Nanobody mutations at a mixed nonpolar and charged protein surface

A surface that combines nonpolar side chains, exposed backbone and charged loops poses a chemical problem: a binder has to cover the greasy parts while leaving polar groups with either a partner or access to water. Here that surface belongs to a glutamine amidotransferase type-2 domain-containing protein from Pseudorhodoferax, and the binder is a 114-residue nanobody. All structures and effects on binding described here come from calculation, and none has been measured.

Target sequence: MDIAPGIMAVIARSSHEANVGVLVHVLRRYQAQVPLPPGQASGWWVITSRTPLIAFTADLPEFALWSPDGKDVLARSDDLLALRGHDGEPMRWRRARPSDSDPSKLRKPALRGGSRLGR

Starting nanobody sequence: QVQLQESGGGLVQAGGSLRLSCAASGSIYSFNVMGWYRQAPGKQREFVAISVQGQEIYAGSVKGRFTISRDNAKNTVYLQMNSLEPEDTAVYYCNVANEDDQYWGQGTQVTVSA

Structure prediction before any mutation:
């Protein structure tokens, strides 16, 4: 199933094991201002999670989450598993959740570029 | 507020089997993701298996030997571990998550003797 804005997904594989299994909200397709990494068959998506994620700002290992600006966390389509509701349709998060529009009500997202967070 | 209770760990000979269970208790029952992670002494915690939406995802080192399953009515996730090897020795942690939060169990020791 294709990744799309507004759906819920799970990180199905990642360079850091602590990211695997984390439930994420897919916000939007990354509008690349620079060339995407070579060999990518899928695009990058801006994601959010209530669970901290480990992402790299540069020098990406295989299956890494990417944070080129140190704020947004990006995941490749191929590393995400889109969730489906009981009716077989994509499971969607609420667009205007207070937590999504009010940073003071969100848990702090992902450590950027960190390799030592889970210690 | 959710609490996880793991059980089923112990000592077993190589080639043997164990079944881990993890029951979640609390006022809210629904979890989209349930899974298992493990940590051997001196190593980082690593992914073992997750169950999500009728799909199962396994680490390569356990695929074919371990089976994850869940009982949503009991809010419980299981890990059937067959053909155990000494390298499977670790503390096994239950993990459950929904759109709001993620929870970890306290861990259960699995020891596989040669």
């Amino acid at each position: 199933m294709d990744i799309a804005p507004g759906i819920m997904a799970v990180i199905a594989r990642s360079s850091h094991e602590a990211n695997v299994g984390v439930l994420v909200h897919v916000l939007r397709r990354y509008q690349a201002q620079v060339p995407l990494p070579p060999g990518q068959a899928s695009g990058w998506w801006v994601i959010t999670s209530r669970t901290p994620l480990i992402a790299f700002t540069a020098d990406l290992p295989e299956f890494a989450l990417w944070s080129p600006d140190g704020k947004d966390v990006l995941a490749r389509s191929d590393d995400l598993l889109a969730l489906r509701g009981h009716d077989g349709e994509p499971m969607r998060w609420r667009r205007a959740r207070p937590s999504d529009s009010d940073p003071s009500k969100l848990r702090k997202p992902a450590l950027r570029g960190g390799s030592r967070l889970g210690r | 507020q959710v609490q996880l209770q793991e059980s089923g760990g112990g000592l077993v000979q190589a080639g043997g089997s164990l079944r881990l269970s993890c029951a979640a208790s609390g006022s809210i029952y629904s979890f989209n993701v349930m899974g298992w992670y493990r940590q051997a002494p001196g190593k980082q915690r690593e992914f073992v298996a997750i169950s999500v939406q009728g799909q199962e995802i396994y680490a390569g080192s356990v695929k074919g030997r371990f089976t994850i399953s869940r009982d949503n009515a009991k809010n419980t996730v299981y890990l059937q571990m067959n053909s155990l090897e000494p390298e499977d020795t670790a503390v096994y942690y239950c993990n459950v998550a929904n759109e709001d939060d993620q929870y970890w169990g306290q861990g259960t020791q699995v020891t596989v003797s040669a």

Residues are numbered sequentially along each chain, not by an antibody scheme. In the starting model, the nanobody's framework residue Phe47 lies against target Glu17 and Val20, with framework Glu46 near the like charge of Glu17. Among the three binding loops, CDR2 reaches target Ala12, Gly21, Leu83 and Arg84, while CDR3 forms a salt bridge to target Arg50. Each variant is compared with the parent sequence, meaning the best design up to that point, and all mutations are in the nanobody.

I50D is predicted to be damaging. In the parent, this CDR2 isoleucine rests against target Gly21, which has no side chain and leaves the strand's backbone open to close approach. The aspartate variant has no reliable modelled pose, so its contacts cannot be read. A plausible cost is placing a charge where a hydrocarbon had been shielded from water.

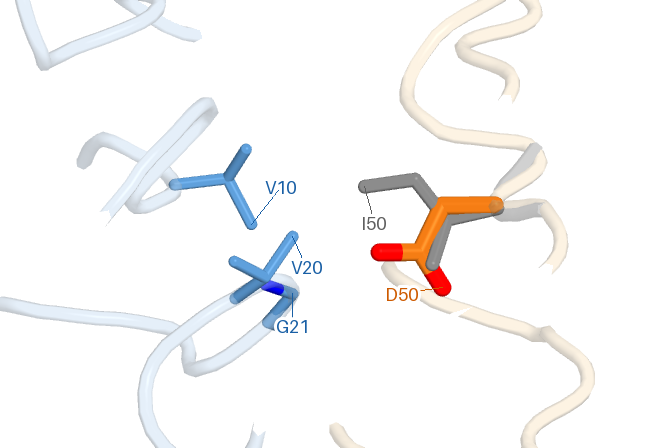
I50D, laid onto the earlier pose near target Val10, Val20 and Gly21, with the old side chain gray, the new one orange and target residues blue. Here and below, any dashes link polar atoms that lie close in one sampled model; the text follows the consensus of the predictions, so the two can differ.

A97R is predicted to be strongly advantageous. The CDR3 alanine has no consistent contact, whereas arginine lies along target Gly21 and Val22 and hydrogen bonds to the Gly21 backbone. Its long aliphatic stem and polar tip seem well suited to a strand offering both nonpolar surface and backbone. The pose also shifts: nanobody Asn32 and Val33 meet target Leu23, and nanobody Phe47 gains a backbone hydrogen bond to target Glu17. This variant becomes the parent sequence.

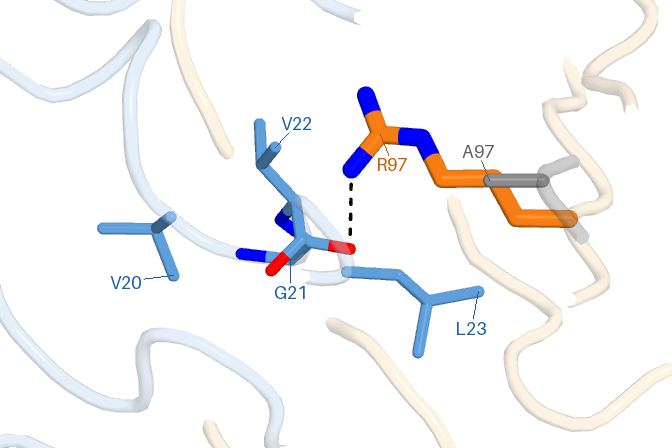
A97R beside target Val20, Gly21, Val22 and Leu23.

For N32G, the predicted effect is damaging. The CDR1 asparagine sits against target Leu23 and Leu83, and glycine keeps neither contact. Nanobody Phe47 also loses its hydrogen bond and packing with target Glu17. A side chain here may help seat the nanobody as a whole, although glycine's added flexibility could contribute too.

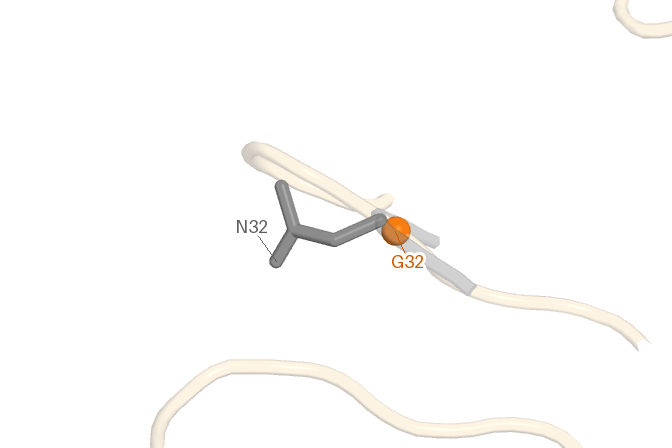
N32G, with the old binder laid onto the new pose and no target residue near enough to be drawn.

The pair N32I/D100Y is predicted to be advantageous. Nanobody Ile32 keeps the contacts with target Leu23 and Leu83, now with a nonpolar side chain that matches them. In CDR3, Asp100, which in the parent pairs with target Arg97, gives way to a tyrosine lying against target Ala96 and Arg97. Either the better leucine match or the aromatic packing could account for the gain, and the two cannot be separated here. Both mutations join A97R in the parent sequence.

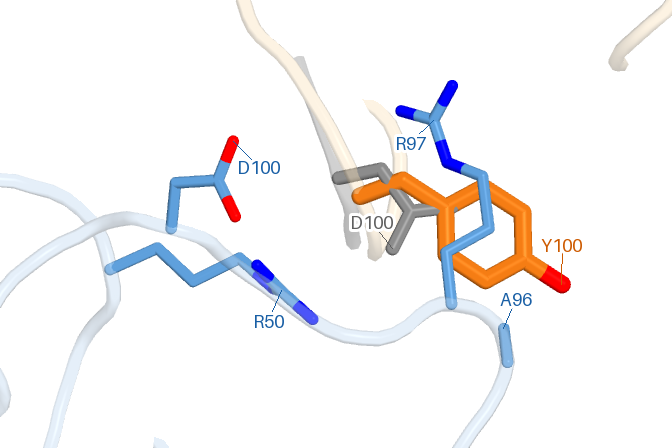
D100Y with target Arg50, Ala96, Arg97 and Asp100.

Q55R is predicted to be tolerated, with no clear change. Glutamine and arginine at this CDR2 position both touch target Leu81, probably through their methylene groups, and nanobody Val52 picks up target Val10. The added charge finds no partner, and the parent is kept.

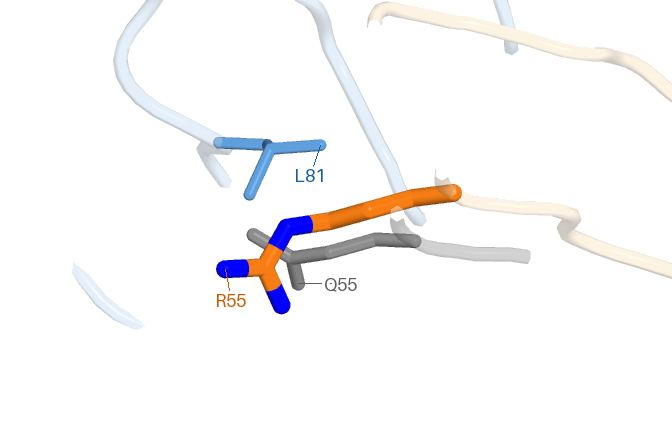
Q55R next to target Leu81.

I32G is predicted to be severely damaging. Removing the isoleucine side chain ends its contact with target Leu23 and Leu83. The pose moves and nanobody Arg97 loses target Val22, which a new contact between nanobody Val52 and target Val10 does not offset. Together with N32G, this suggests that the leucine pair needs a side chain to cover it.

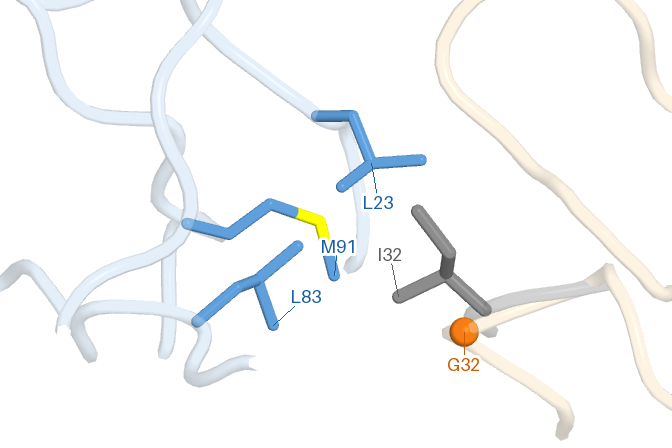
I32G near target Leu23, Leu83 and Met91.

With Y100W, the prediction is a neutral result. In a shifted pose, tryptophan retains tyrosine's contacts with target Ala96 and Arg97 and extends to target Arg94 and Pro98. Covering more of this loop brings no evident benefit, so tyrosine stays.

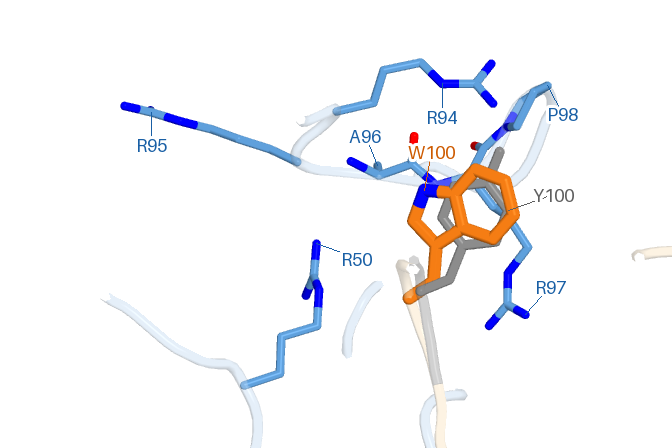
Y100W, with the old binder laid onto the new pose, beside target Arg94, Ala96, Arg97 and Pro98.

Q102Y is predicted to be tolerated, leaving the parent unchanged. The CDR3 glutamine only grazes target Thr51, while tyrosine settles against it as the pose adjusts. This contact may be too peripheral to matter.

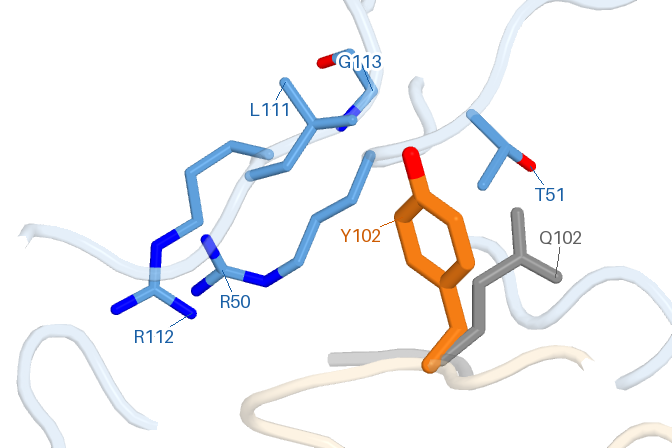
Q102Y, with the old binder laid onto the new pose, near target Arg50 and Thr51.

V33F comes out as strongly damaging in the prediction. The CDR1 valine touches target Leu23, and phenylalanine reaches target Val10 as well, but the pose changes around it. Nanobody Ile32 leaves target Leu83, nanobody Phe47 loses its backbone hydrogen bond to target Glu17, and framework Tyr37 moves its hydrogen bond from the backbone of target Val20 to that of Gly21. The ring suits the nonpolar surroundings but appears too large for the space.

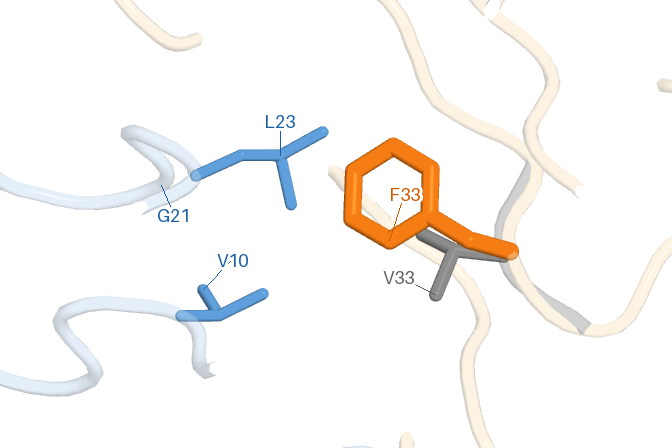
V33F, with the old binder laid onto the new pose, among target Val10, Gly21 and Leu23.

Together, I57N/N98W are predicted to be severely damaging. In CDR2, isoleucine's nonpolar contact with target Ala12 becomes an asparagine hydrogen bond to that residue's backbone. In CDR3, Asn98 brushes target Leu23, but tryptophan finds no lasting contact. The pose shifts, and although nanobody Tyr100 gains target Arg50, nanobody Val33 loses target Leu23 and nanobody Arg97 loses target Val22. Either mutation, or both, could be loosening the hold on this strand.

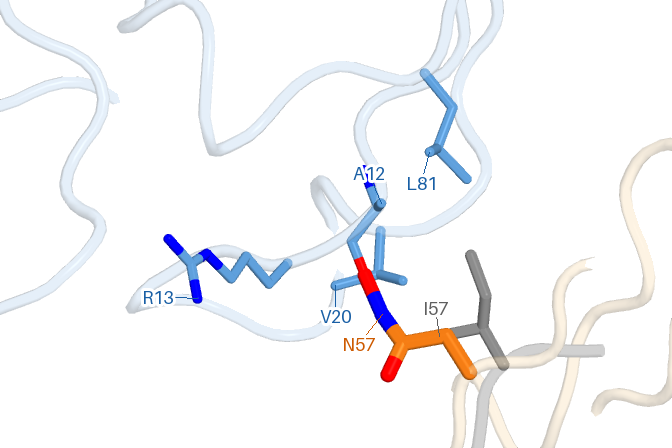
I57N with target Ala12, Arg13, Val20 and Leu81.

Y100H is predicted to be neutral. Histidine keeps target Ala96, gives up the packing against target Arg97, and makes a backbone hydrogen bond to target Arg50 and another hydrogen bond to target Asp100. Nanobody Gln44 also bonds to target His16. Polar contacts seem to substitute evenly for tyrosine's packing, and the parent stands.

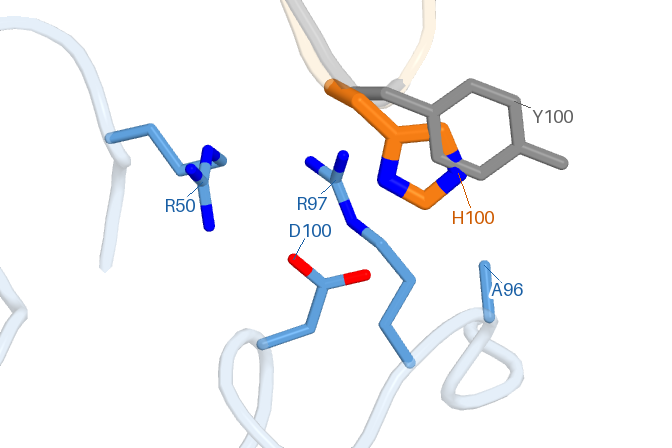
Y100H among target Arg50, Ala96, Arg97 and Asp100.

The prediction for R97D is damaging. The nanobody's arginine supplies a hydrogen bond to the backbone of target Gly21 and contact with Gly21 and Val22, whereas aspartate, in an altered pose, touches only target Leu23. Like the original alanine, it is short and has no side-chain donor, which supports the idea that reach and hydrogen bonding matter here.

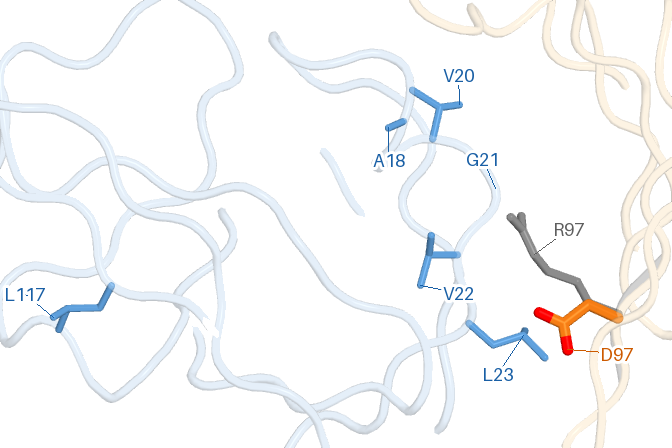
R97D beside target Gly21, Val22 and Leu23.

Y29F/I57V is predicted to be tolerated, with no net gain, and is not carried forward. The CDR1 tyrosine has only a glancing contact with target Arg97, and phenylalanine has no regular one. Nanobody Val57 still meets target Ala12 as isoleucine does, suggesting that a slightly smaller nonpolar group is adequate.

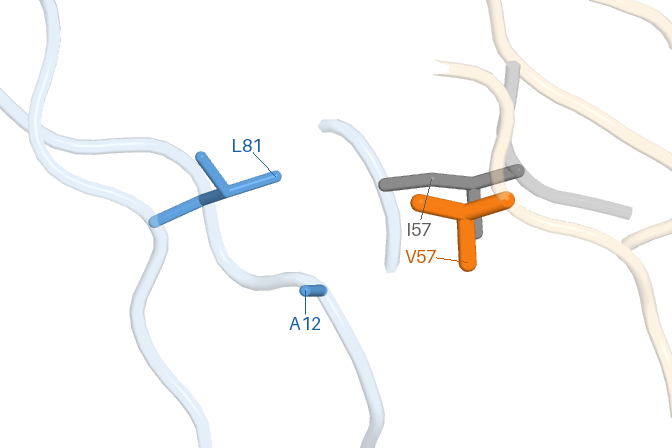
I57V near target Ala12 and Leu81.

For E99W, the predicted outcome is neutral. The CDR3 glutamate touches target Met8, and tryptophan adds target Leu23, Val24, His25 and Trp93. The contacts do not explain why this broader footprint brings no gain. Glutamate remains in the parent sequence.

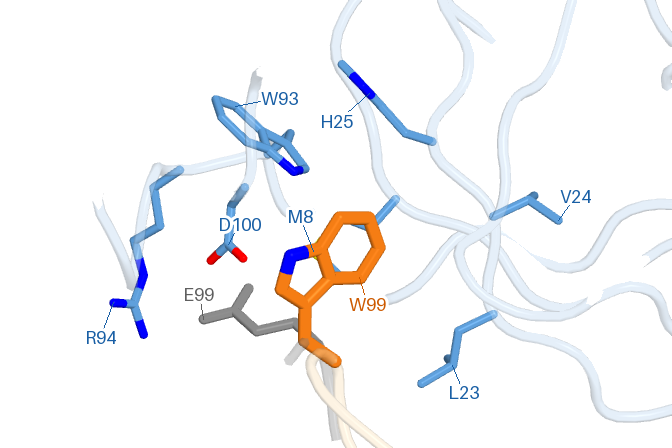
E99W with target Met8, Leu23, Val24, His25 and Trp93.

Q53Y is predicted to be highly damaging. The CDR2 glutamine lies against target Leu83 and Arg84 and hydrogen bonds to the Arg84 backbone. Tyrosine loses these interactions and meets target Met91 instead, while nanobody Val52 gains target Val10. A flexible amide can apparently fit this loop in a way that a rigid ring cannot.

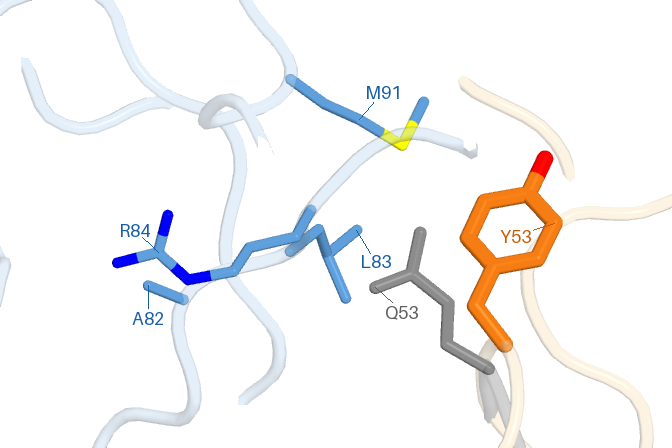
Q53Y beside target Leu83, Arg84 and Met91.

Q102A is predicted to be tolerated, with little effect. Alanine drops the glutamine's faint contact with target Thr51. Since neither enlarging nor trimming this side chain matters much, the position seems to contribute little, and glutamine is retained.

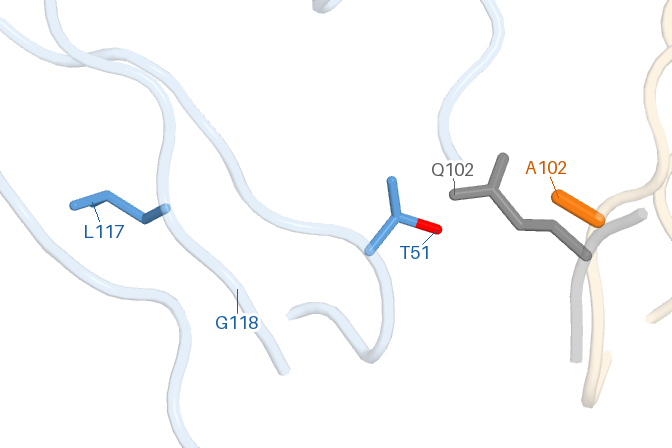
Q102A near target Thr51, Leu117 and Gly118.

I50Y has a strongly damaging predicted effect. Tyrosine keeps isoleucine's contact with target Gly21 and adds target Val20, but the pose shifts, bringing nanobody Val52 to target Val10. The ring may crowd the strand. Taken with I50D, this points to a site that prefers a moderately sized aliphatic residue to either charge or bulk.

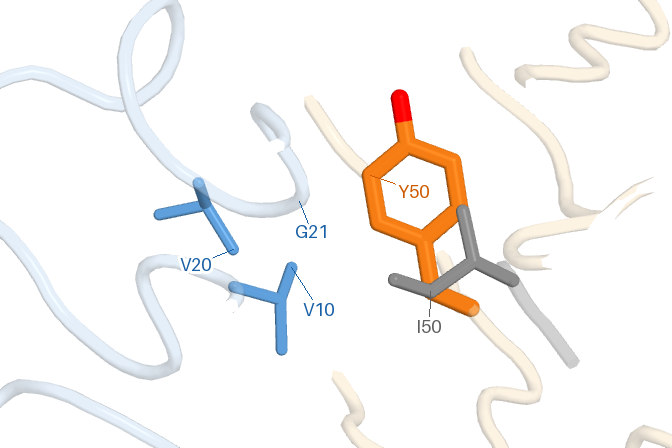
I50Y against target Val10, Val20 and Gly21.

N98L is predicted to be neutral and is not adopted. Leucine, like asparagine, only skims target Leu23. Nanobody Arg97 gains target Leu23 and nanobody Tyr100 gains target His25 and Arg50, without evident benefit. Position 98 accepts this exchange, though that does not settle whether tryptophan causes the earlier loss with I57N/N98W.

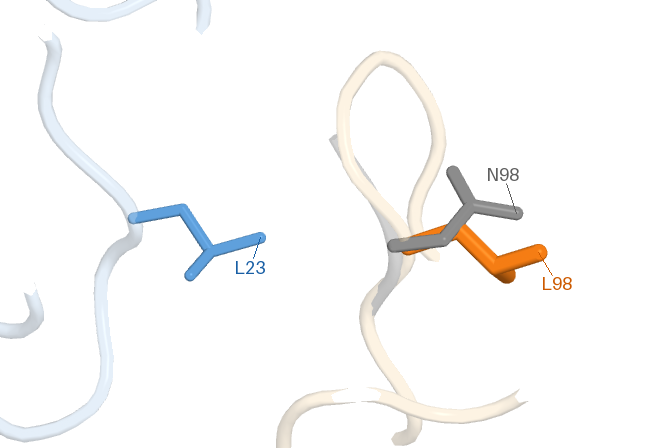
N98L next to target Leu23.

Y100R is predicted to be tolerated, performing about as well as the parent. Arginine loses tyrosine's contact with target Ala96, still lies against target Arg97, and makes a backbone hydrogen bond to target Arg50. It also brings positive charge near target Arg94 and Arg97, a repulsion that water or the new bond may offset. Tyrosine is kept.

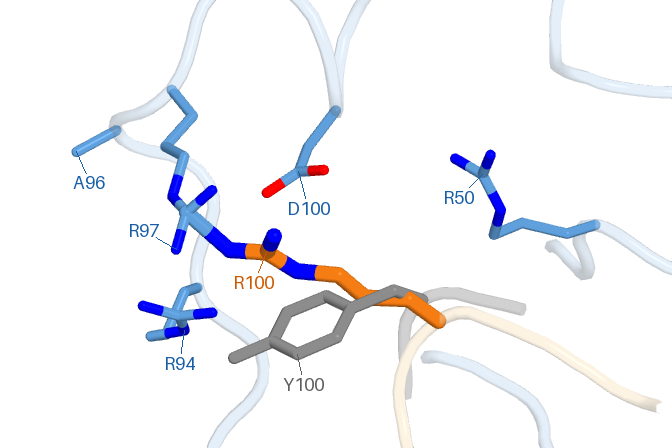
Y100R among target Arg50, Arg94, Ala96, Arg97 and Asp100.

The best design overall is N32I/A97R/D100Y. It is predicted to bind far better than the starting nanobody, with moderate confidence in the modelled interface.

Final nanobody sequence: QVQLQESGGGLVQAGGSLRLSCAASGSIYSFIVMGWYRQAPGKQREFVAISVQGQEIYAGSVKGRFTISRDNAKNTVYLQMNSLEPEDTAVYYCNVRNEYDQYWGQGTQVTVSA

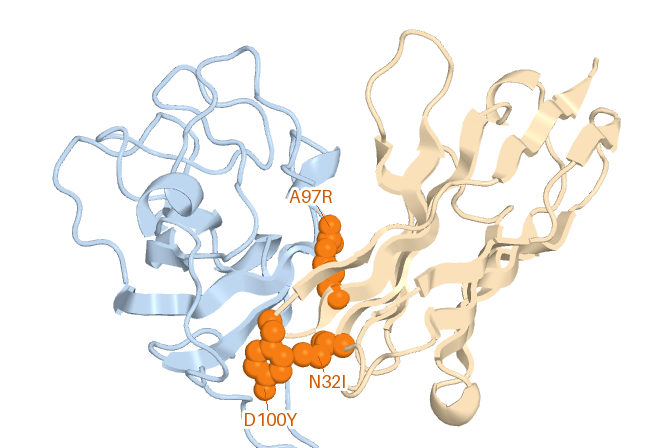
The whole final complex, with the target pale blue, the nanobody pale orange and the side chains that differ from the start as orange spheres.

The predictions favor a binder that fits closely along target Val20 to Leu23 and the nearby Leu83 and Arg84. On the nanobody, that means a long hydrogen-bond donor, arginine, at position 97 to reach the target Gly21 backbone; a side chain such as isoleucine at 32 to cover the target's leucine pair; compact aliphatic residues at 33 and 50; and glutamine at 53 to bond to the target Arg84 backbone. Framework Tyr37 and Phe47 add hydrogen bonds to target Val20 and Glu17, and isoleucine or valine at 57 covers target Ala12.

Nanobody positions 55, 99, 100 and 102 look more permissive, with tyrosine, tryptophan, histidine and arginine about equal at 100, and extra contact at these positions brings no predicted gain by itself. The predictions disfavor glycine at 32, aspartate at 50 or 97, the combination I57N/N98W, and aromatic rings at 33, 50 or 53, where shape appears to matter more than added surface.